Scientist: Which surface does this minibinder cover on its target, an HTH araC/xylS-type domain-containing protein from Pedobacter?

Colleague: A mostly helical face, where aromatic and aliphatic side chains lie among charged ones. All structures and binding changes here come from computation, not measurement.

Scientist: The target sequence is MQSLFLILNRNRPDGAAKYDRTRSSRFSELVHFIHEHIYEHEKIQSAALAERFGFSVNYLGAFFKRETGQTLRNYIQAYKIELIRNRLSYSTLPIKVISTELGFTDLSHFNKYVRRLTGKSPGKYRSALRSS

The starting binder, our first parent sequence, is SPAEILRKAEALLEELSRKSPNLARVAYFLIEEESRKHDVGSPEFASAAMFYVQFHFRLYLQQEAEAAADDDQ

A model of the two together, with the target as the first chain:
Amino acid sequence: MQSLFLILNRNRPDGAAKYDRTRSSRFSELVHFIHEHIYEHEKIQSAALAERFGFSVNYLGAFFKRETGQTLRNYIQAYKIELIRNRLSYSTLPIKVISTELGFTDLSHFNKYVRRLTGKSPGKYRSALRSS
Amino acid sequence: SPAEILRKAEALLEELSRKSPNLARVAYFLIEEESRKHDVGSPEFASAAMFYVQFHFRLYLQQEAEAAADDDQ
């Protein structure tokens, strides 16, 4: 109980003095939307996000980099990689099914994507994750 | 157990907050949103909390590696 309380309280953006609540709320909404719709490629394009949240594309990029230290593109790519790692570690679903759920329409492209980022095919990457 | 996973996630989030307050804050926002979907004692919440903390810690490490390369540089 005490550990859960520390997680939920230490980083809570209360006490307003540290952060602009309006900016923090818009950022929180943006991040949540990216995570919720990560499989909907068209919704998380820079132009679509900028339009949805009332930013110019340039301002969106600068805002996101300031808040996270990462470009929007790198953040989305890293999240997709982490989802791949998680799904391969903890799911028994076929590689093709996982690729489809992550928005890849071409298994060959998914295989190249995973190999480029991990050095291994998806099947070999799954085996390596489970054996460690 | 969910409680053990959450203790580990908390420890990692604490480490991250010392290294990258901005990324720790992002992880916190995502974990807070998950607490609205799942009971905080559930395995679902514990798994989500650990996932978000590990993800943002990995991003931090990537930033550090890129900064070291640029500084070398």

How would you classify the binder mutations phenylalanine 51 to leucine, phenylalanine 55 to glutamine and leucine 59 to phenylalanine: enhancing, neutral or detrimental?

Colleague: Strongly detrimental to predicted affinity. Positions 51 and 59, on the binder's third helix, keep their partners. Gln55 hydrogen bonds to target His35 and Tyr75 but leaves Ala78, and the pose shifts. Polar bonds may be a poor substitute for a buried ring.

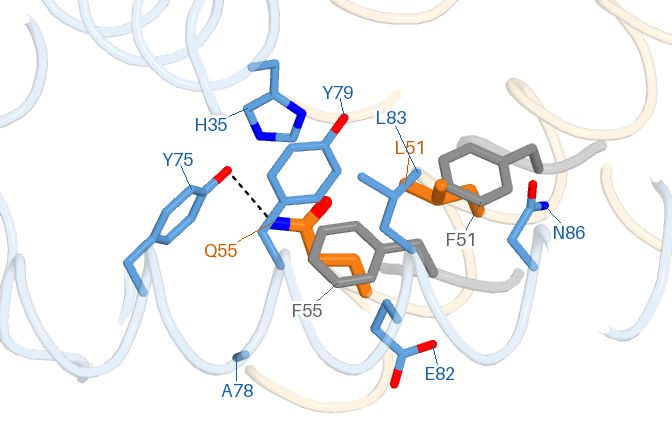
Phenylalanine 55 to glutamine and phenylalanine 51 to leucine near target Tyr75 and Tyr79, with old side chains gray, new ones orange and target residues blue. Only one of the repeated predictions is pictured each time, with dashes for its possible hydrogen bonds; the description keeps to bonds found in a majority of the models.

Scientist: Is binding tighter, looser or the same with glutamate 14 to tyrosine, arginine 25 to asparagine, glutamate 33 to glutamine and arginine 58 to leucine?

Colleague: Looser, as modelled. Positions 14, 25 and 58 lose their salt bridges to target Arg10, Glu67 and Glu82, respectively. Asn25's hydrogen bond to target Tyr19 apparently cannot compensate.

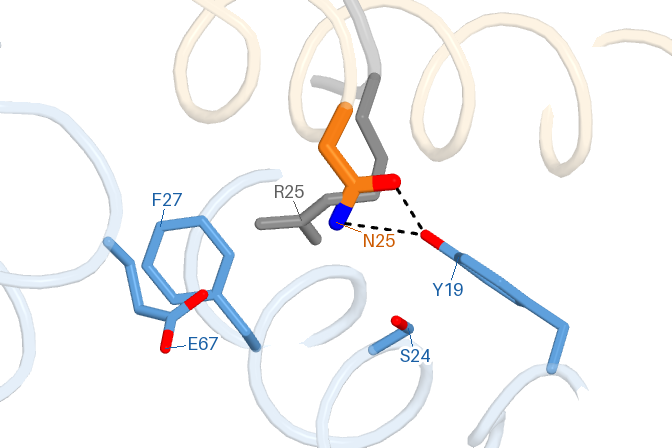
Arginine 25 to asparagine beside target Tyr19 and Glu67.

Scientist: Do glutamate 10 to alanine, glutamate 14 to tyrosine, leucine 23 to methionine and glutamate 32 to aspartate reduce the binder's hold?

Colleague: Yes, the predicted hold is reduced. On the first helix, Ala10 keeps target Ile7 but loses Leu6, and Tyr14 again forfeits the salt bridge. Met23 moves from target Thr68 to Gln70.

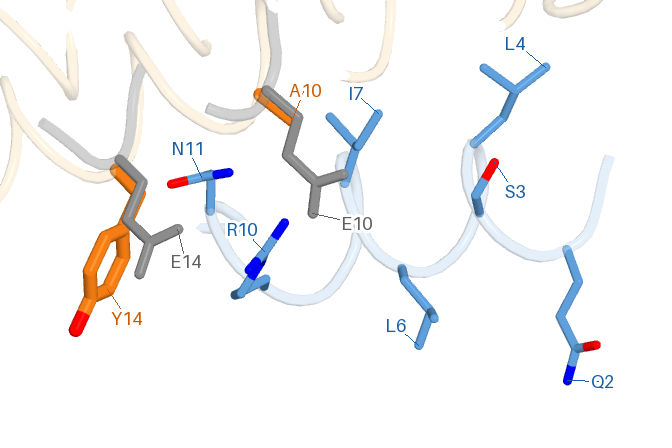
Glutamate 10 to alanine and glutamate 14 to tyrosine near target Ile7 and Arg10.

Scientist: Are alanine 9 to proline, glutamate 32 to alanine and phenylalanine 55 to glycine a help, a hindrance or neither?

Colleague: A hindrance to predicted binding. Binder Phe55 lies against target His35, Tyr75, Ala78, Tyr79 and Glu82, while glycine only grazes the last two. Proline may also strain the binder's first helix.

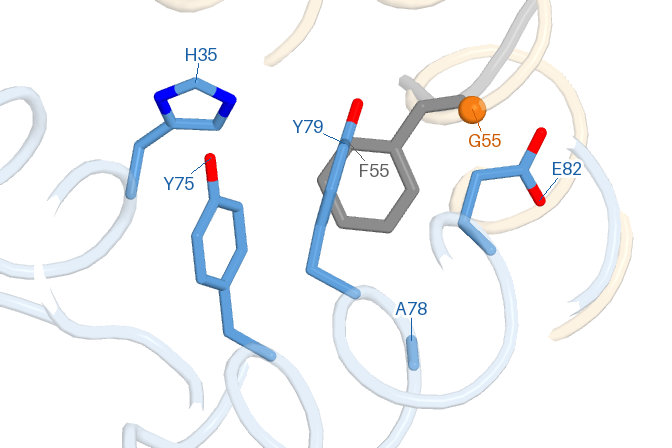
Phenylalanine 55 to glycine among target Tyr75, Ala78 and Tyr79.

Scientist: Should a variant with phenylalanine 29 to glutamate, leucine 30 to valine and glutamine 54 to tyrosine keep, gain or lose binding?

Colleague: It is expected to lose binding. On the second helix, Glu29 trades packing against target Pro13 and Phe27 for hydrogen bonds to Ser24 and Ser28, perhaps wasting a hydrophobic patch. Val30 swaps target Val31 for His32, Tyr54 reaches target Glu82 and Arg85, and the binder repositions.

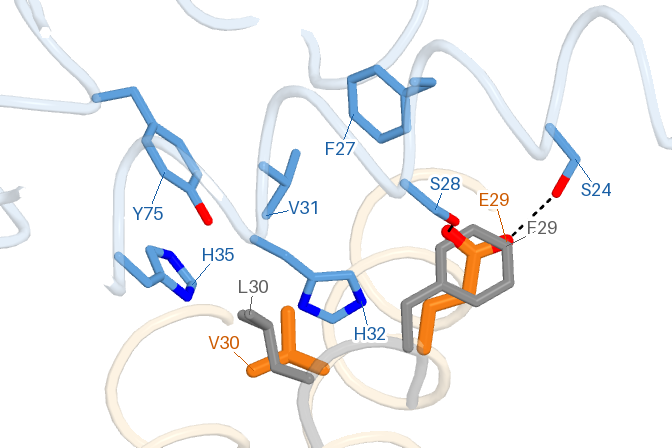
Phenylalanine 29 to glutamate and leucine 30 to valine near target Phe27 and His35.

Scientist: How would you classify asparagine 22 to tyrosine, leucine 30 to asparagine, glutamine 54 to tyrosine and arginine 58 to tyrosine?

Colleague: Highly detrimental, by prediction. The binder finds no reliable placement, so contacts cannot tell us why.

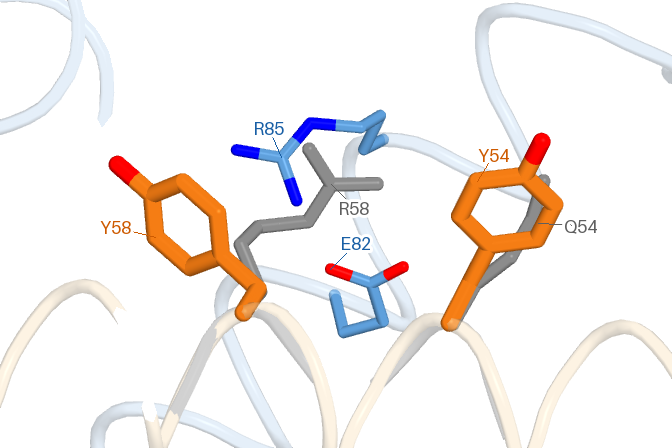
Arginine 58 and glutamine 54 to tyrosine, overlaid on the parent's pose near target Glu82 and Arg85.

Scientist: What is the verdict on leucine 6 to arginine, glutamate 14 to proline, serine 17 to glutamate and phenylalanine 55 to valine?

Colleague: Much looser computed binding. Glu17 takes over the salt bridge to target Arg10, but the short Val55 misses target His35, Tyr75 and Ala78. Another proline within a helix could contribute.

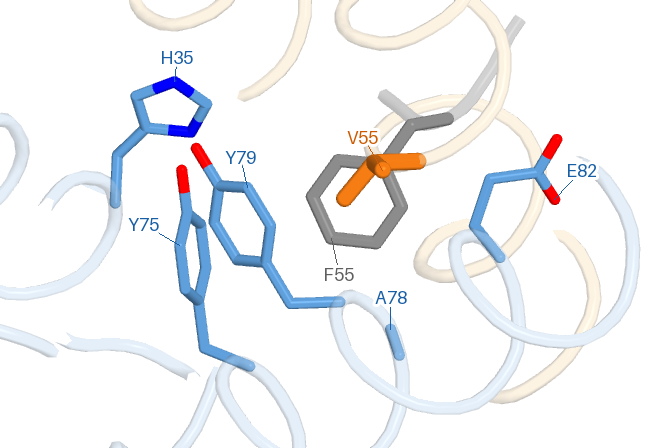
Phenylalanine 55 to valine near target Tyr75 and Tyr79.

Scientist: Do glutamate 10 to lysine, leucine 13 to tyrosine, phenylalanine 51 to tyrosine and phenylalanine 55 to asparagine weaken the hold?

Colleague: Yes, it is predicted to weaken. Lys10 and Tyr13 meet target Leu4, but the pose moves. Tyr51 only brushes target Tyr79 and Leu83, and Asn55 retains just Tyr79, so both phenylalanine sites lose most of their packing.

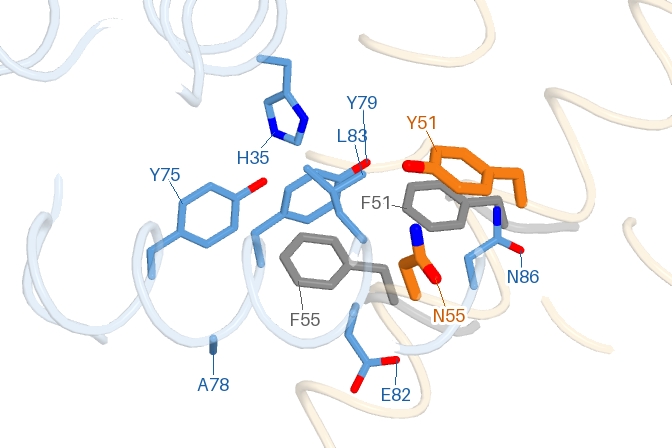
Phenylalanine 55 to asparagine and phenylalanine 51 to tyrosine around target Tyr79 and Leu83.

Scientist: Do asparagine 22 to lysine, isoleucine 31 to leucine and glutamate 33 to tyrosine help or hinder?

Colleague: They help predicted binding, and this variant becomes the parent sequence. Asn22 lay against target Glu67; the longer lysine adds Thr68 and a hydrogen bond to the backbone of Arg66. Tyr33 stays on target His32, and Leu31 has no lasting contact. Lysine's reach is a plausible cause, though it is not tested alone.

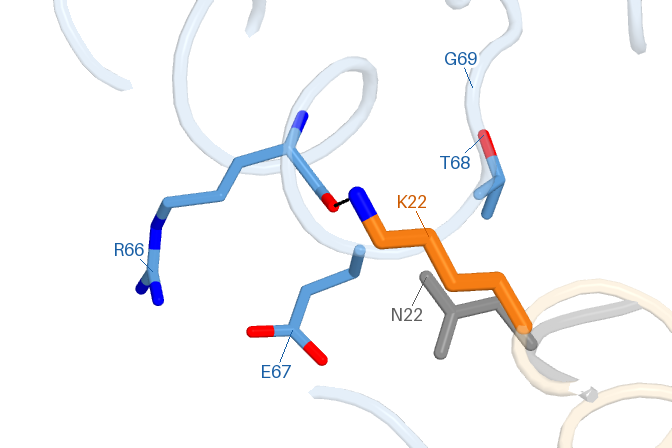
Asparagine 22 to lysine beside target Arg66, Glu67 and Thr68.

Scientist: Is binding kept, gained or lost with valine 26 to threonine, tyrosine 28 to glutamate and glutamine 54 to leucine?

Colleague: It is expected to stay about level, and the parent sequence stands. Thr26, shaped like valine, keeps target Phe27 but loses Val31. Positions 28 and 54 had little contact to give up.

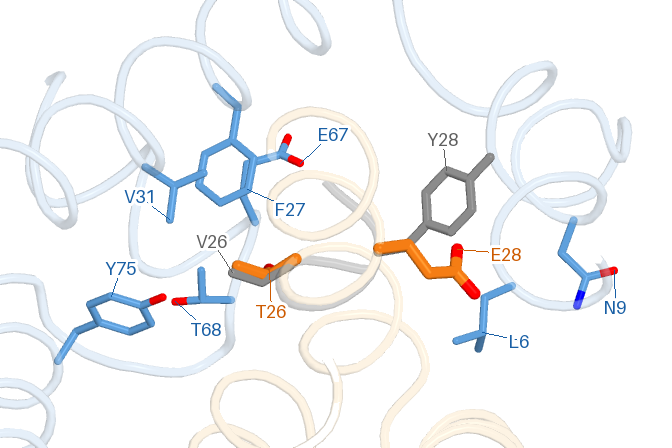
Valine 26 to threonine and tyrosine 28 to glutamate, with target Phe27 and Val31.

Scientist: How would you class arginine 25 to tyrosine, serine 35 to tyrosine, phenylalanine 51 to tryptophan and tyrosine 52 to tryptophan?

Colleague: Strongly detrimental in the prediction. Both tryptophans keep the old partners, and Trp52 adds target Tyr79. Tyr25, however, rests on target Tyr19 and cannot form a salt bridge with Glu67. That loss, or crowding by larger rings, may be responsible.

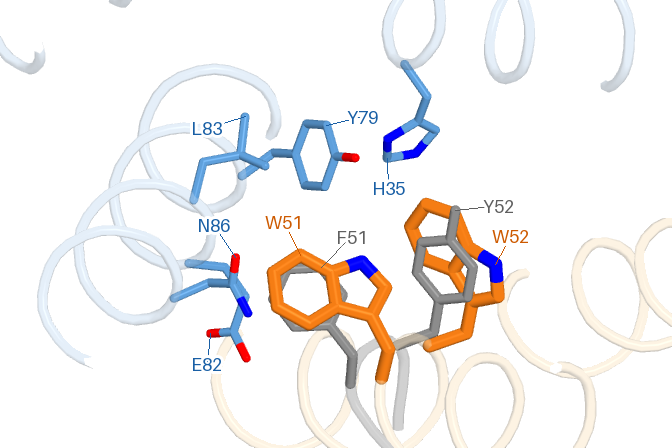
Phenylalanine 51 and tyrosine 52 to tryptophan near target His35 and Tyr79.

Scientist: Tighter, looser or the same for arginine 25 to methionine, glycine 41 to serine, leucine 59 to tyrosine and glutamine 63 to glutamate?

Colleague: Far looser, as modelled. Tyr59 adds a hydrogen bond to target Gln70, but Glu63 loses one to the backbone of target Gly69. Uncharged Met25 drops the salt bridge to target Glu67, suggesting that length alone is not enough there.

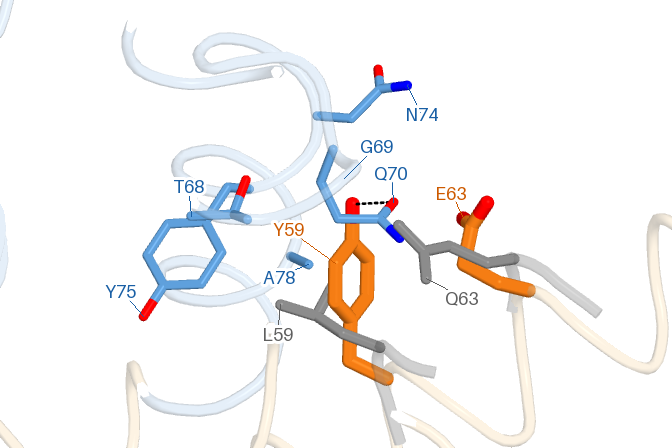
Leucine 59 to tyrosine and glutamine 63 to glutamate near target Gly69 and Gln70.

Scientist: Is the hold reduced by tyrosine 28 to leucine, leucine 30 to glycine, phenylalanine 51 to leucine and phenylalanine 55 to tyrosine?

Colleague: Yes, the predicted hold falls sharply, and no dependable pose emerges. Three hydrophobic contact residues change together, so I cannot single one out.

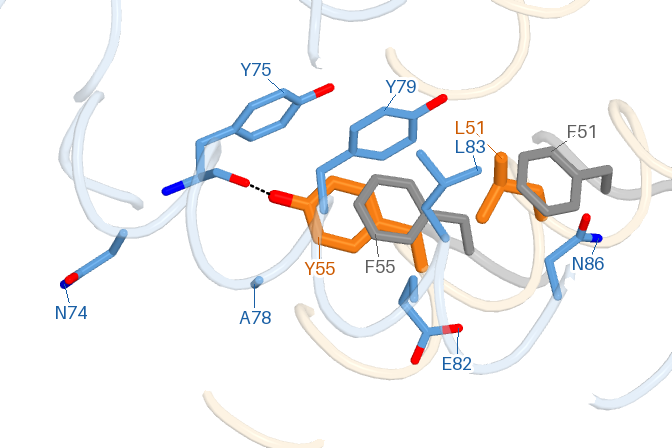
Phenylalanine 55 to tyrosine and phenylalanine 51 to leucine, with target Tyr75, Tyr79 and Leu83.

Scientist: Help, hindrance or neither: serine 17 to lysine, phenylalanine 29 to isoleucine, leucine 30 to valine and alanine 48 to serine?

Colleague: A help to computed binding, giving a new parent sequence. Ile29 keeps target Phe27 and Ser28 and adds Val31 and His32, with a backbone hydrogen bond to the latter. Val30 keeps target His35, while Lys17 and Ser48 make no stable contact. Binder Tyr33 and Tyr52 gain hydrogen bonds to target Glu36 and Tyr79. The smaller hydrophobic pair may let the helix seat better, although Val30 also appeared in a variant that fared worse.

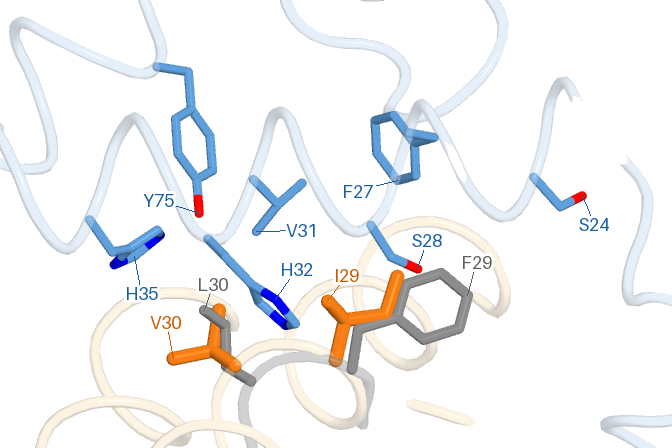
Phenylalanine 29 to isoleucine and leucine 30 to valine near target Val31, His32 and His35.

Scientist: Would lysine 22 to arginine, phenylalanine 45 to tyrosine, phenylalanine 55 to leucine and leucine 59 to aspartate keep, gain or lose binding?

Colleague: A large loss is expected, with a shifted pose. Arg22 keeps the bond to target Arg66 but not the neighboring packing, and Tyr45 leaves target Leu8. Leu55 scarcely reaches target Ala78, while Asp59 abandons Tyr75 and Ala78 for Gln70. Much of the nonpolar contact disappears.

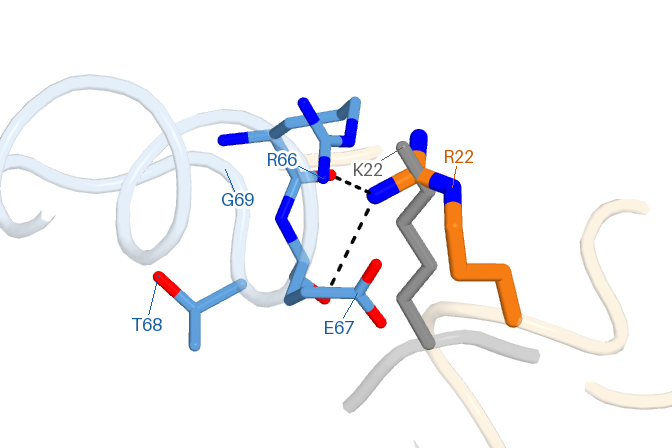
Lysine 22 to arginine beside target Arg66, Glu67 and Thr68.

Scientist: How would you classify valine 26 to alanine, alanine 49 to lysine, tyrosine 52 to glutamine and phenylalanine 55 to valine?

Colleague: Very detrimental to predicted affinity. Val26 sat among target Phe27, Val31, Thr68 and Tyr75, a pocket alanine hardly fills. Gln52 still bonds to target Tyr79 but loses His35, and Val55 loses target Tyr75. Lost bulk is a likely explanation.

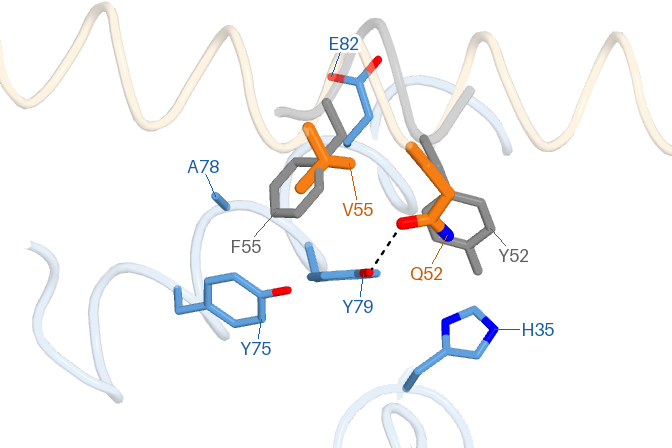
Phenylalanine 55 to valine and tyrosine 52 to glutamine near target His35, Tyr75 and Tyr79.

Scientist: What is your verdict on valine 26 to threonine, tyrosine 28 to glutamate and glutamine 63 to glutamate?

Colleague: About the same predicted binding, so the parent sequence stays. Thr26 loses target Phe27 but keeps the rest of its pocket. Glu28 leaves target Leu8, and Glu63 hydrogen bonds to target Gln70.

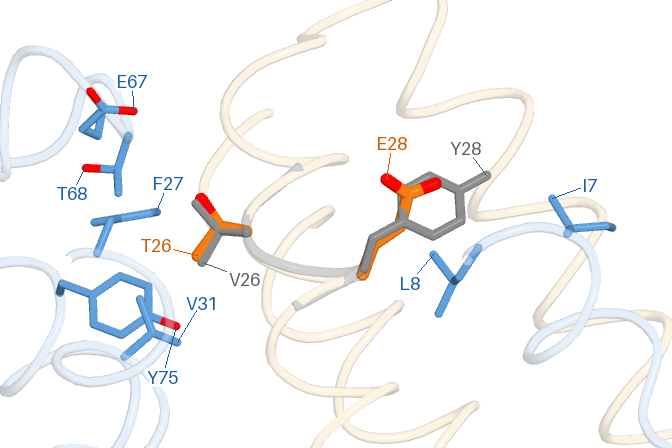
Valine 26 to threonine and tyrosine 28 to glutamate near target Leu8, Val31 and Tyr75.

Scientist: Do lysine 22 to histidine, arginine 25 to phenylalanine, tyrosine 33 to threonine and arginine 58 to glutamine reduce the hold?

Colleague: Yes, greatly, in the prediction. Positions 25 and 58 lose their salt bridges to target Glu67 and Glu82, His22 lacks the bond to target Arg66, and the pose changes. Thr33's new hydrogen bond to target His32 seems insufficient.

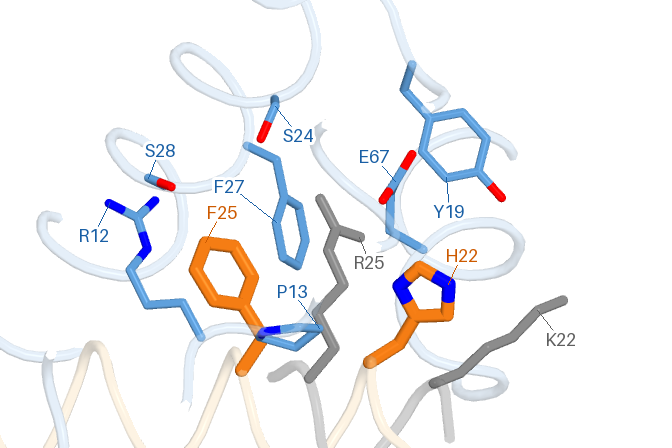
Arginine 25 to phenylalanine and lysine 22 to histidine near target Phe27 and Glu67.

Scientist: Are lysine 22 to asparagine, arginine 25 to lysine, phenylalanine 51 to leucine and phenylalanine 55 to arginine a help or a hindrance?

Colleague: A major hindrance to modelled binding. Lys25 preserves the salt bridge to target Glu67, but Asn22 loses the bond to target Arg66. Leu51 disengages and Arg55 retains only target Tyr79. Keeping one charge pair apparently cannot offset these losses.

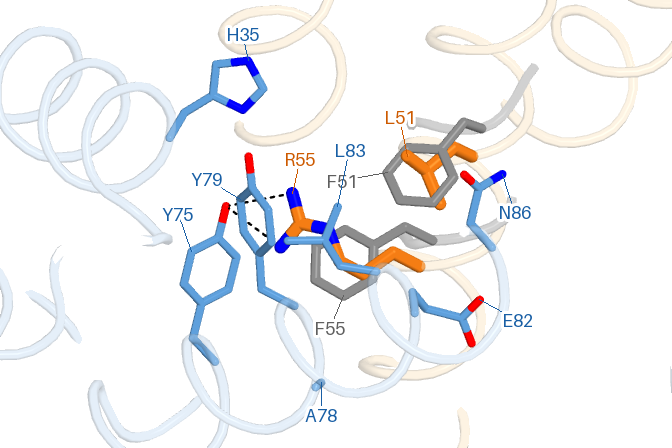
Phenylalanine 55 to arginine and phenylalanine 51 to leucine around target Tyr79 and Glu82.

Scientist: Which design is best overall?

Colleague: The current parent sequence, carrying Lys17, Lys22, Ile29, Val30, Leu31, Tyr33 and Ser48. Its interface is confidently modelled, and it is predicted to bind far better than the start.

Its sequence is SPAEILRKAEALLEELKRKSPKLARVAYIVLEYESRKHDVGSPEFASSAMFYVQFHFRLYLQQEAEAAADDDQ

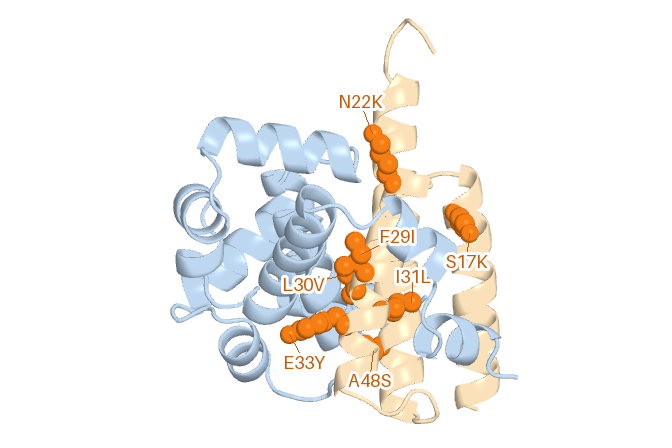
The final complex, with the target pale blue, the binder pale orange and side chains differing from the start as orange spheres.

Scientist: What does this target want from a binder?

Colleague: The predictions favor phenylalanines at binder positions 51 and 55 and leucine at 59, covering target Tyr75, Ala78, Tyr79 and Leu83, with Tyr52 against target His35 and Tyr79. On the second helix, they favor valine or threonine at 26, compact hydrophobic residues at 29 and 30 along target Phe27 to His35, and tyrosine at 33. Around that core, they favor binder Lys22 reaching the backbone of target Arg66, and arginines at 25 and 58 facing target Glu67 and Glu82. Binder positions 28 and 63 look more tolerant.

Since mutations always come in groups, these preferences are inferences. They argue against replacing either phenylalanine, removing those positive charges, putting glycine or proline in the helices, or trading hydrophobic packing for hydrogen bonds.